Researcher: Which surface does this nanobody cover on its target, the bacterial UPF0102 protein C8P69_1077?

The target sequence is: MRREADPRRTAAVARGRVAEGFAMLLLLAKGYRILARRWRGAGAEIDIIARRGDVVVFVEVKARASMDLAELALAAPQRRRITAAADAYLARHPHQARGHRRYDMILVSQGGWPRHIEGAFDADV

The starting nanobody is: QLQLVESGGGLVQAGGSMRLSCAASRNIKNVVMGWHRQAPGKQRELVAKIIDTLPEYADSVKGRFTISRDNTKNTVYLQMNSLKVEDTAVYYCAALDRPTGKKYWGQGTQVTVSS

Computed backbone of the complex, before any changes:
Amino acid sequence: MRREADPRRTAAVARGRVAEGFAMLLLLAKGYRILARRWRGAGAEIDIIARRGDVVVFVEVKARASMDLAELALAAPQRRRITAAADAYLARHPHQARGHRRYDMILVSQGGWPRHIEGAFDADV
Amino acid sequence: QLQLVESGGGLVQAGGSMRLSCAASRNIKNVVMGWHRQAPGKQRELVAKIIDTLPEYADSVKGRFTISRDNTKNTVYLQMNSLKVEDTAVYYCAALDRPTGKKYWGQGTQVTVSS
Repeated sequence: MRREADPRRTAAVARGRVAEGFAMLLLLAKGYRILARRWRGAGAEIDIIARRGDVVVFVEVKARASMDLAELALAAPQRRRITAAADAYLARHPHQARGHRRYDMILVSQGGWPRHIEGAFDADV
Repeated sequence: QLQLVESGGGLVQAGGSMRLSCAASRNIKNVVMGWHRQAPGKQRELVAKIIDTLPEYADSVKGRFTISRDNTKNTVYLQMNSLKVEDTAVYYCAALDRPTGKKYWGQGTQVTVSS
């Protein structure tokens, strides 16, 4: 049976795409160069990959109604999936592995200012 | 460069408390500070970290351990309460310089919890 578009899923996808747009603009305004969007590897997807100087950043974008940071912590399984995808990206783009890597989160709420959390989690377990 | 010096480790009985300190050699305002531990024969694991004022804890220590920071003293603390034998490990202070992504590690301090 072919599924019709679920309005709740379609709305969530639209909110996520809008939030990624704001996150990308924020990164560009801060002097980052965008390397990839929605990059897939190692069974996971990274929302934005960007570089500024000697740091490559792997960014998770969260579209939330609330900016409560305690509710936005990444669970260990998701951190591992993002880290594995980042490793796969750098294996395929070795010149981007120079310098340092950082894992960031950008929180986007309706009607509020985006919040960029540099170094939101450690790549090592 | 950022140097990290841990202190406060030692021997403690199960159920007891202990406070670890980590002094940084420079301002930690733009630095993610944390604690990791490595028990004999096990991989190093994150215990706690703090970004600005937001702490994060491993599930095994939630409710028992508290991380805090004092930016005026360039120091981060780990208050460990209700200690268990399973908490026995070398505890490492860790830092991530947010602008550069560079990581720094202390030399570690032994915590031994006896029953």

Modeller: It covers part of the target's strands, a neighbouring helical stretch and the acidic C-terminal tail, using mainly CDR2 and CDR3 with some framework. The structures and outcomes here all come from computational prediction, with no laboratory measurement behind them. Residues are numbered sequentially along each chain, without an antibody numbering scheme. Each mutant is built from, and compared with, the best design so far, called the parent sequence.

Researcher: Would you estimate that R98K improves, impairs or maintains binding?

Modeller: It is predicted to improve binding, so K98 enters the parent sequence. In CDR3, R98 hydrogen bonds through its backbone to target R102 and also bonds to the backbone of target E118. Lysine keeps the bond to R102 and rests against E118 instead. Its slimmer, still positive tip may fit better beside that acidic residue.

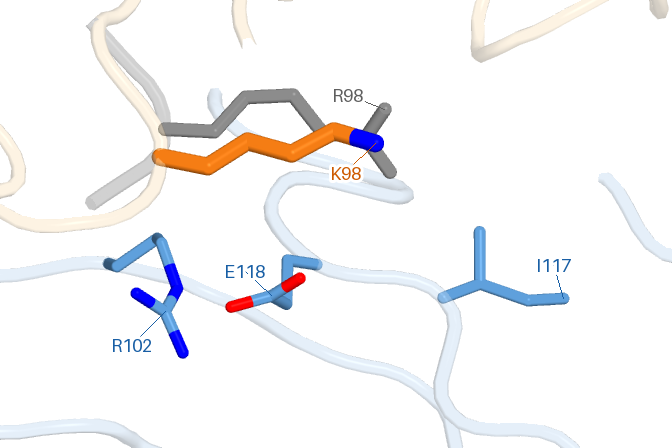
R98K is shown near target R102, I117 and E118, with the old side chain gray, the new one orange and the target's residues blue. Here and below, any dashes link polar atoms that lie close in one sampled model; a bond that most other predictions lack is treated as absent in the text.

Researcher: Is K103T an upgrade over that parent sequence?

Modeller: No, it is a large predicted downgrade. K103 in CDR3 forms salt bridges with D122 and D124 in the target's tail, and with threonine the nanobody cannot be placed reliably. A short, neutral side chain presumably lacks the reach and charge to hold those aspartates.

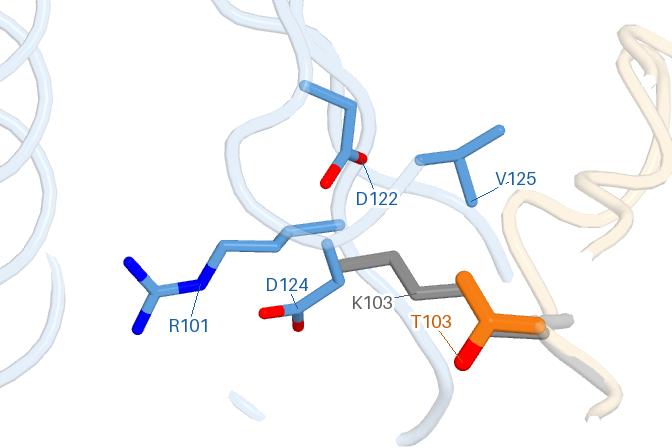
K103T is overlaid on the parent's pose beside target D122 and D124.

Researcher: What happens to affinity when P99E is introduced?

Modeller: Predicted affinity falls sharply. P99 in CDR3 only grazes target R52, V55 and R102, yet the mutant has no dependable binding mode, even with arginines nearby for glutamate to pair with. The contacts don't explain this; proline's ring may be holding the loop in shape.

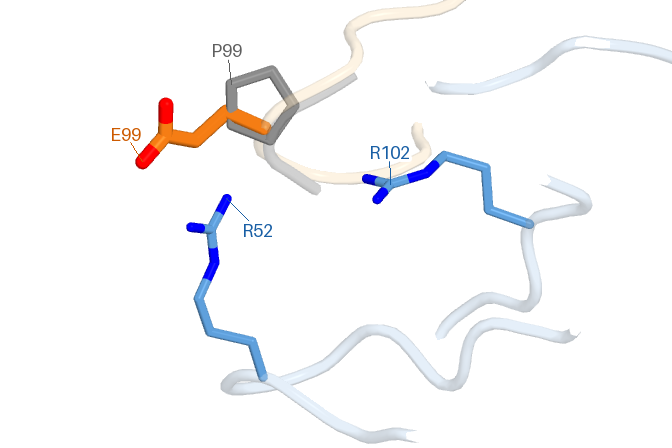
P99E is shown with target R52 and R102.

Researcher: What does I51L+E56M do to affinity?

Modeller: It greatly reduces computed affinity. In CDR2, I51 lies against target I117 and A120, while E56 forms a salt bridge with target R79. The mutant's placement is uncertain. Leucine branches at a different point and methionine has no charge, but either swap, or both, could be responsible.

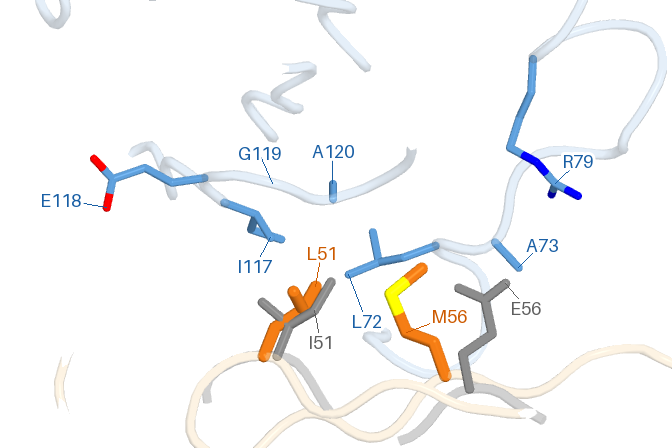
I51L+E56M is shown with target R79, I117 and A120.

Researcher: Is I51Y by itself likely to help, harm or maintain binding?

Modeller: It is expected to harm binding severely. No convincing arrangement replaces the isoleucine's fit against target I117 and A120. I infer that this nonpolar patch has too little room for a large ring with a polar tip.

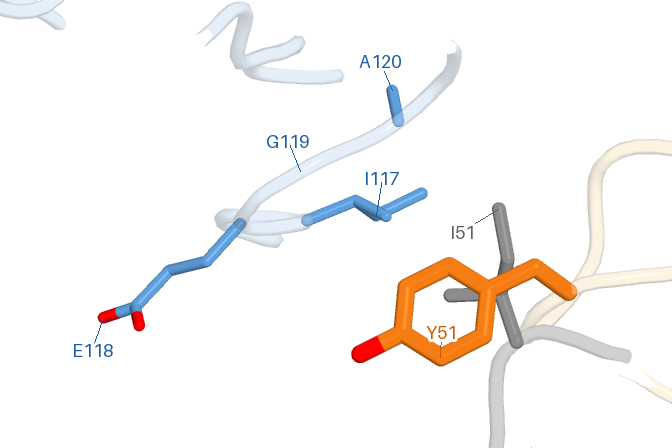
I51Y appears beside target I117, E118, G119 and A120.

Researcher: Is L96K a step up from the parent sequence?

Modeller: No, it is predicted to be a long step down. L96 in CDR3 nestles against target R102 and V125, whereas the lysine mutant finds no settled position. Putting a positive charge beside an arginine and a nonpolar valine is a plausible cause.

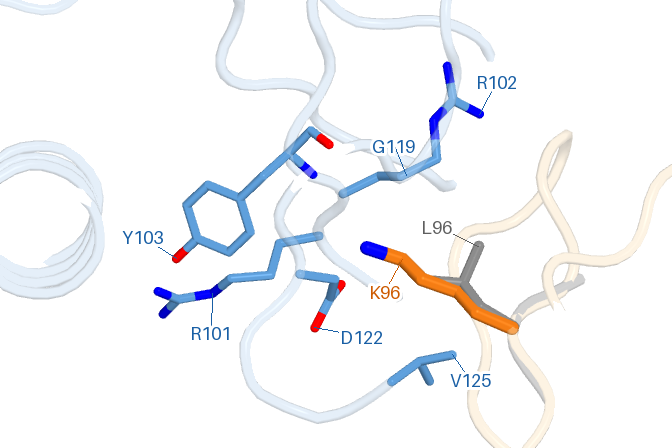
L96K is overlaid on the parent's pose near target R102, D122 and V125.

Researcher: How does affinity respond to K102L?

Modeller: Modelled affinity drops steeply. The binder's K102, in CDR3, lies along target H100, and the leucine version gives no trustworthy complex. Leucine can pack too, so that contact alone doesn't account for the loss. Lysine's length or charge may matter.

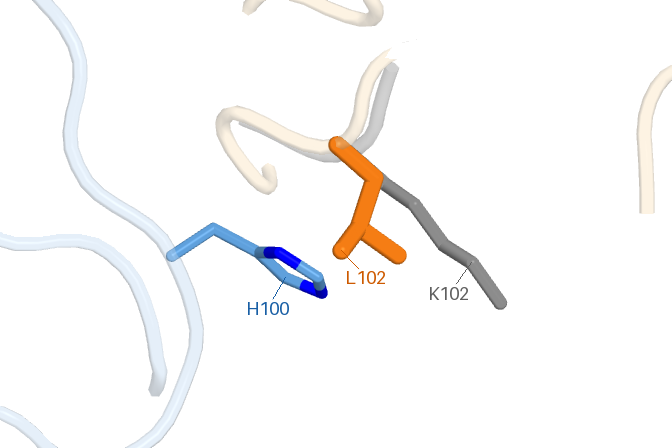
K102L is overlaid on the parent's pose next to target H100.

Researcher: And what does K103D do to affinity?

Modeller: It cuts predicted affinity heavily. The parent's lysine pairs with target D122 and D124, while this mutant has no clear docking position. Aspartate would face those acids with a like charge. Since neutral threonine also fares badly, losing the lysine seems costly even without repulsion.

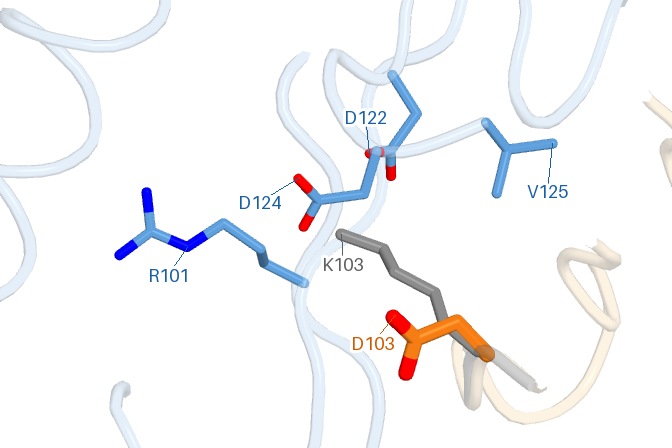
K103D is overlaid on the parent's pose with target R101, D122 and D124.

Researcher: What is your estimate for binding with I51L+G101N?

Modeller: Binding is predicted to be badly impaired. The binder's I51 sits against target I117 and A120, and its G101, in CDR3, lightly brushes target V55, H100 and R101. The new contacts are too uncertain to read. Altered packing or crowding by asparagine could be at fault. I51L is shared with the earlier failed pair, which makes it a suspect without isolating it.

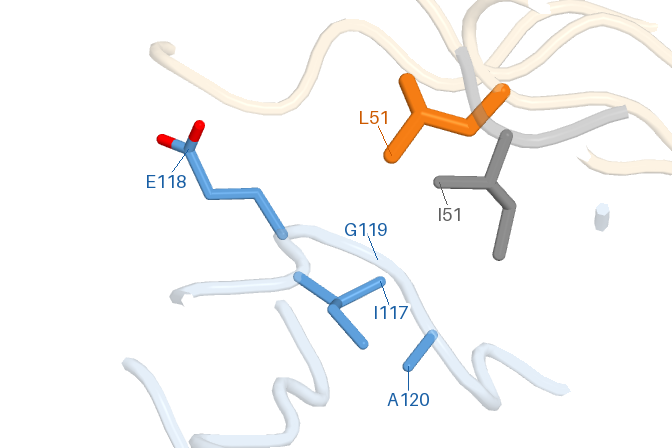
I51L is overlaid on the parent's pose near target I117 and A120.

Researcher: Would G101P be an upgrade?

Modeller: No, a major downgrade is predicted. Glycine makes only glancing contact with target V55, H100 and R101, and proline leaves the complex poorly defined. Proline restricts the backbone and removes its amide hydrogen, which this part of CDR3 may not tolerate.

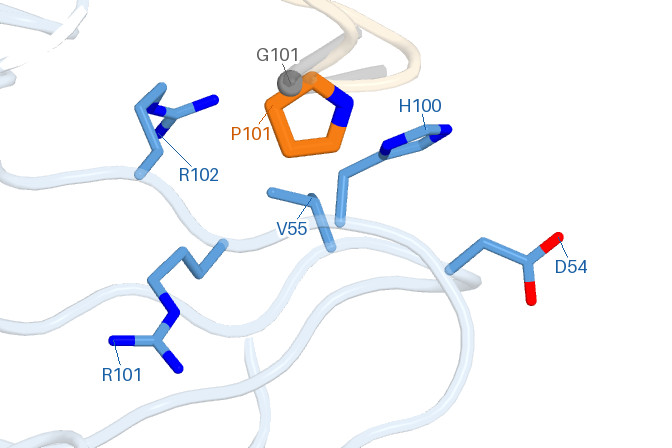
G101P is overlaid on the parent's pose beside target V55, H100 and R101.

Researcher: What happens to affinity with L96Y?

Modeller: Computed affinity falls a long way. Leucine fits against target R102 and V125, but tyrosine yields no reliable pose, perhaps because its ring is too bulky. Together with L96K, this suggests a site suited to a medium-sized nonpolar side chain.

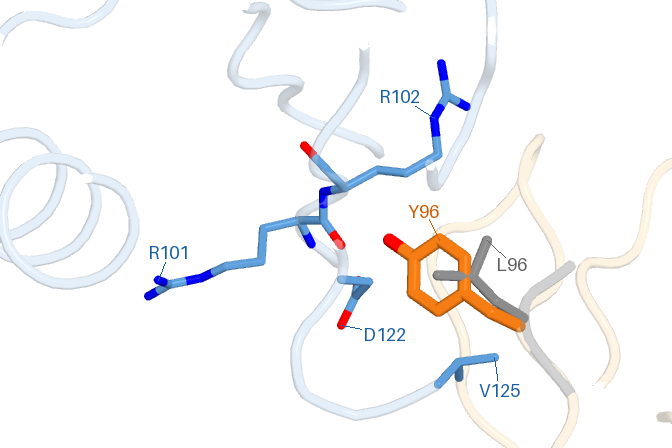
L96Y is overlaid on the parent's pose with target R102 and V125.

Researcher: What effect does G101Y+K102H have on affinity?

Modeller: It strongly reduces expected affinity. In the parent, G101 skims target V55, H100 and R101, and K102 leans on that same histidine. Where the mutant would sit is unclear. Tyrosine may crowd the surface and histidine may substitute poorly for lysine, but their effects cannot be separated.

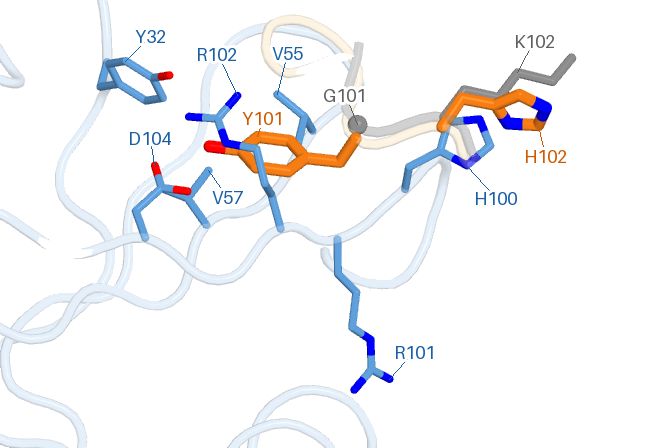
G101Y+K102H is overlaid on the parent's pose near target V55, H100 and R101.

Researcher: Do you expect P99T to improve, impair or maintain binding?

Modeller: I expect it to impair binding greatly. Proline's faint contacts with target R52, V55 and R102 give way to an unresolved interface. Both a charged and a small neutral replacement fail, supporting the idea that the proline matters for loop shape.

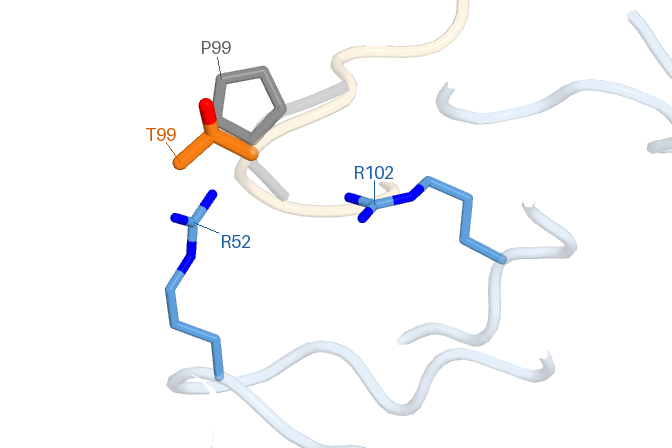
P99T appears next to target R52 and R102.

Researcher: Does V32W improve on the parent sequence?

Modeller: No, it is predicted to be far worse. V32 in CDR1 just reaches target E118, G119 and V125. Tryptophan offers more surface for contact, yet no credible complex emerges, possibly because it overfills the space or disturbs the nanobody's own loops.

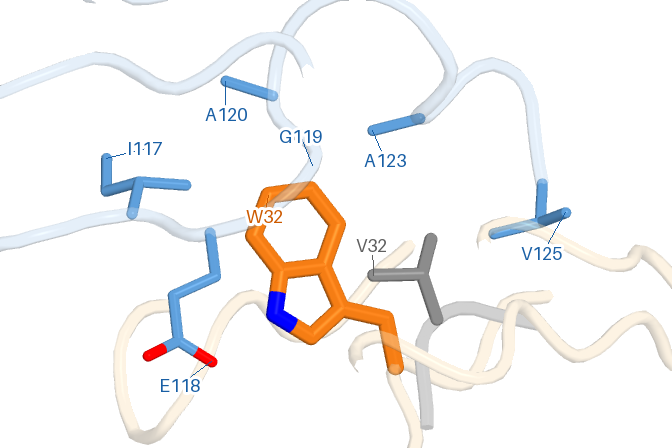
V32W is shown with target E118, G119 and V125.

Researcher: Where does affinity go with V32A+G101N?

Modeller: Predicted affinity goes down sharply, and the binding mode becomes uncertain. Both original residues touch the target only lightly, V32 near target V125 and G101 near target V55 and H100, so lost contacts explain little. Alanine could leave a gap or asparagine could crowd the loop. G101N has a partner swap here, as before, so its own effect is unknown.

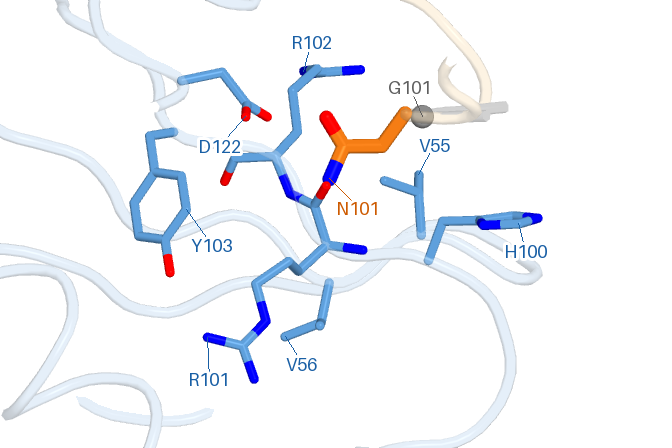
G101N is overlaid on the parent's pose beside target V55, H100 and R101.

Researcher: What does K102E do to affinity?

Modeller: It lowers modelled affinity drastically. Lysine's contact with target H100 has no dependable counterpart in the mutant. Glutamate reverses the charge, but neutral leucine fails too, so the position may need a long, positive side chain. The contacts don't show why.

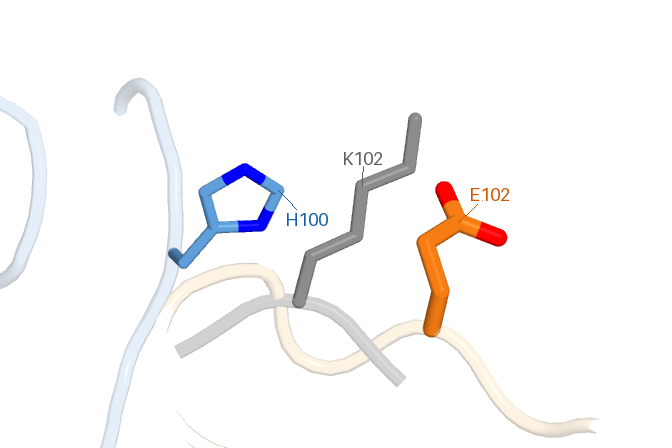
K102E is shown beside target H100.

Researcher: Would you estimate that G101A strengthens, weakens or maintains binding?

Modeller: It is predicted to strengthen binding, and A101 joins K98 in the parent sequence. Where glycine hardly meets the surface, alanine packs against target V55, H100 and R102. Its methyl group seems to fill a small hollow without the backbone demands of proline.

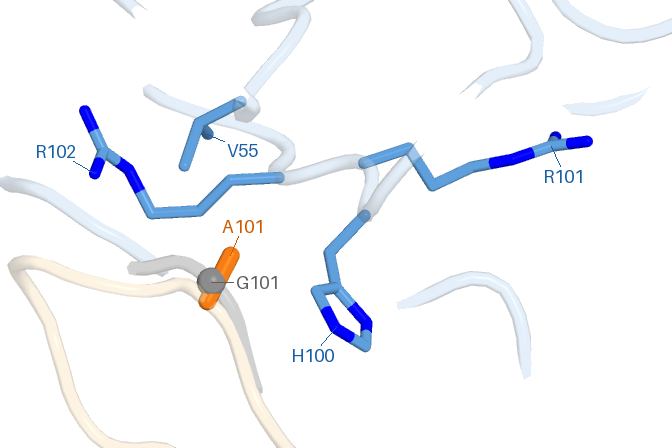
G101A is shown with target V55, H100, R101 and R102.

Researcher: Is T53D+E56L an upgrade over this parent sequence?

Modeller: Yes, it is a predicted upgrade, and both CDR2 swaps are kept. T53 has no consistent target contact, whereas D53 forms a salt bridge with target R115. Replacing E56 gives up its salt bridge with target R79 and its contact with target A73, and L56 settles against the nonpolar helix residues A70 and L74 of the target. Elsewhere, binder V32 gains packing with target V125, binder H36 with target D124, and binder L46 with target L74. The new charge pair and the hydrophobic patch may both help, but neither swap can be credited alone.

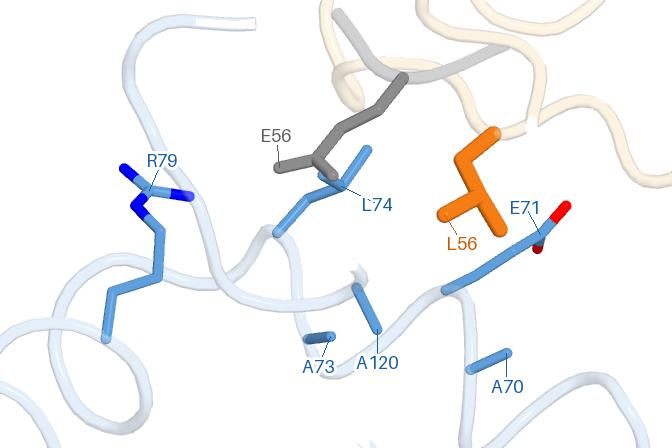
E56L is shown with target A70, A73, L74 and R79.

Researcher: Which design comes out best overall?

Modeller: The one carrying T53D+E56L+R98K+G101A. It ranks far above the start in predicted binding, and its interface is modelled with confidence.

Its sequence is: QLQLVESGGGLVQAGGSMRLSCAASRNIKNVVMGWHRQAPGKQRELVAKIIDDLPLYADSVKGRFTISRDNTKNTVYLQMNSLKVEDTAVYYCAALDKPTAKKYWGQGTQVTVSS

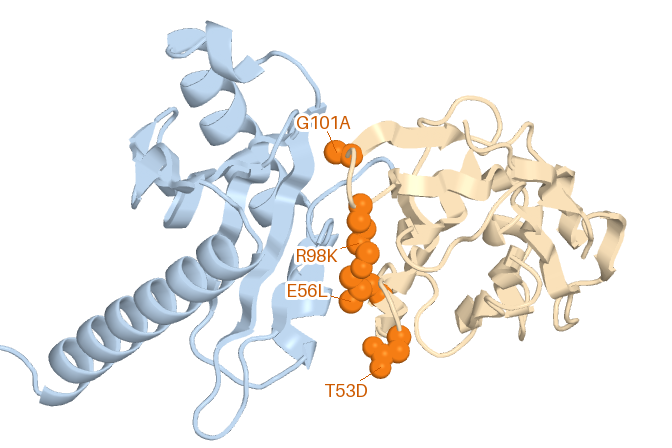
The whole final complex shows the target in pale blue and the binder in pale orange, with side chains that differ from the start as orange spheres.

Researcher: So what does this target want from a binder?

Modeller: At the target's tail, the predictions favor a positive charge, binder K103, facing D122 and D124. The binder's H36 and K49 hydrogen bond to the tail's backbone, while its V32 and W105 add packing.

Along the strands, they favor leucine at binder position 96 against target R102 and V125, and lysine at 98, which in the final complex forms a salt bridge with target E118. The rest of that loop does best with proline at 99, a small alanine at 101 against target V55 and H100, and lysine at 102. In CDR2, they favor isoleucine at 51 against target I117 and A120 and, taken as a pair, an acid at 53 facing target R115 with a nonpolar side chain at 56 on target A70 and L74.

They disfavor large aromatic rings at binder positions 32, 51 and 96, a positive charge at 96, proline at 101, and loss of the lysine at 102 or 103. They also argue for keeping binder P99, since a residue with little target contact may still be hard to replace.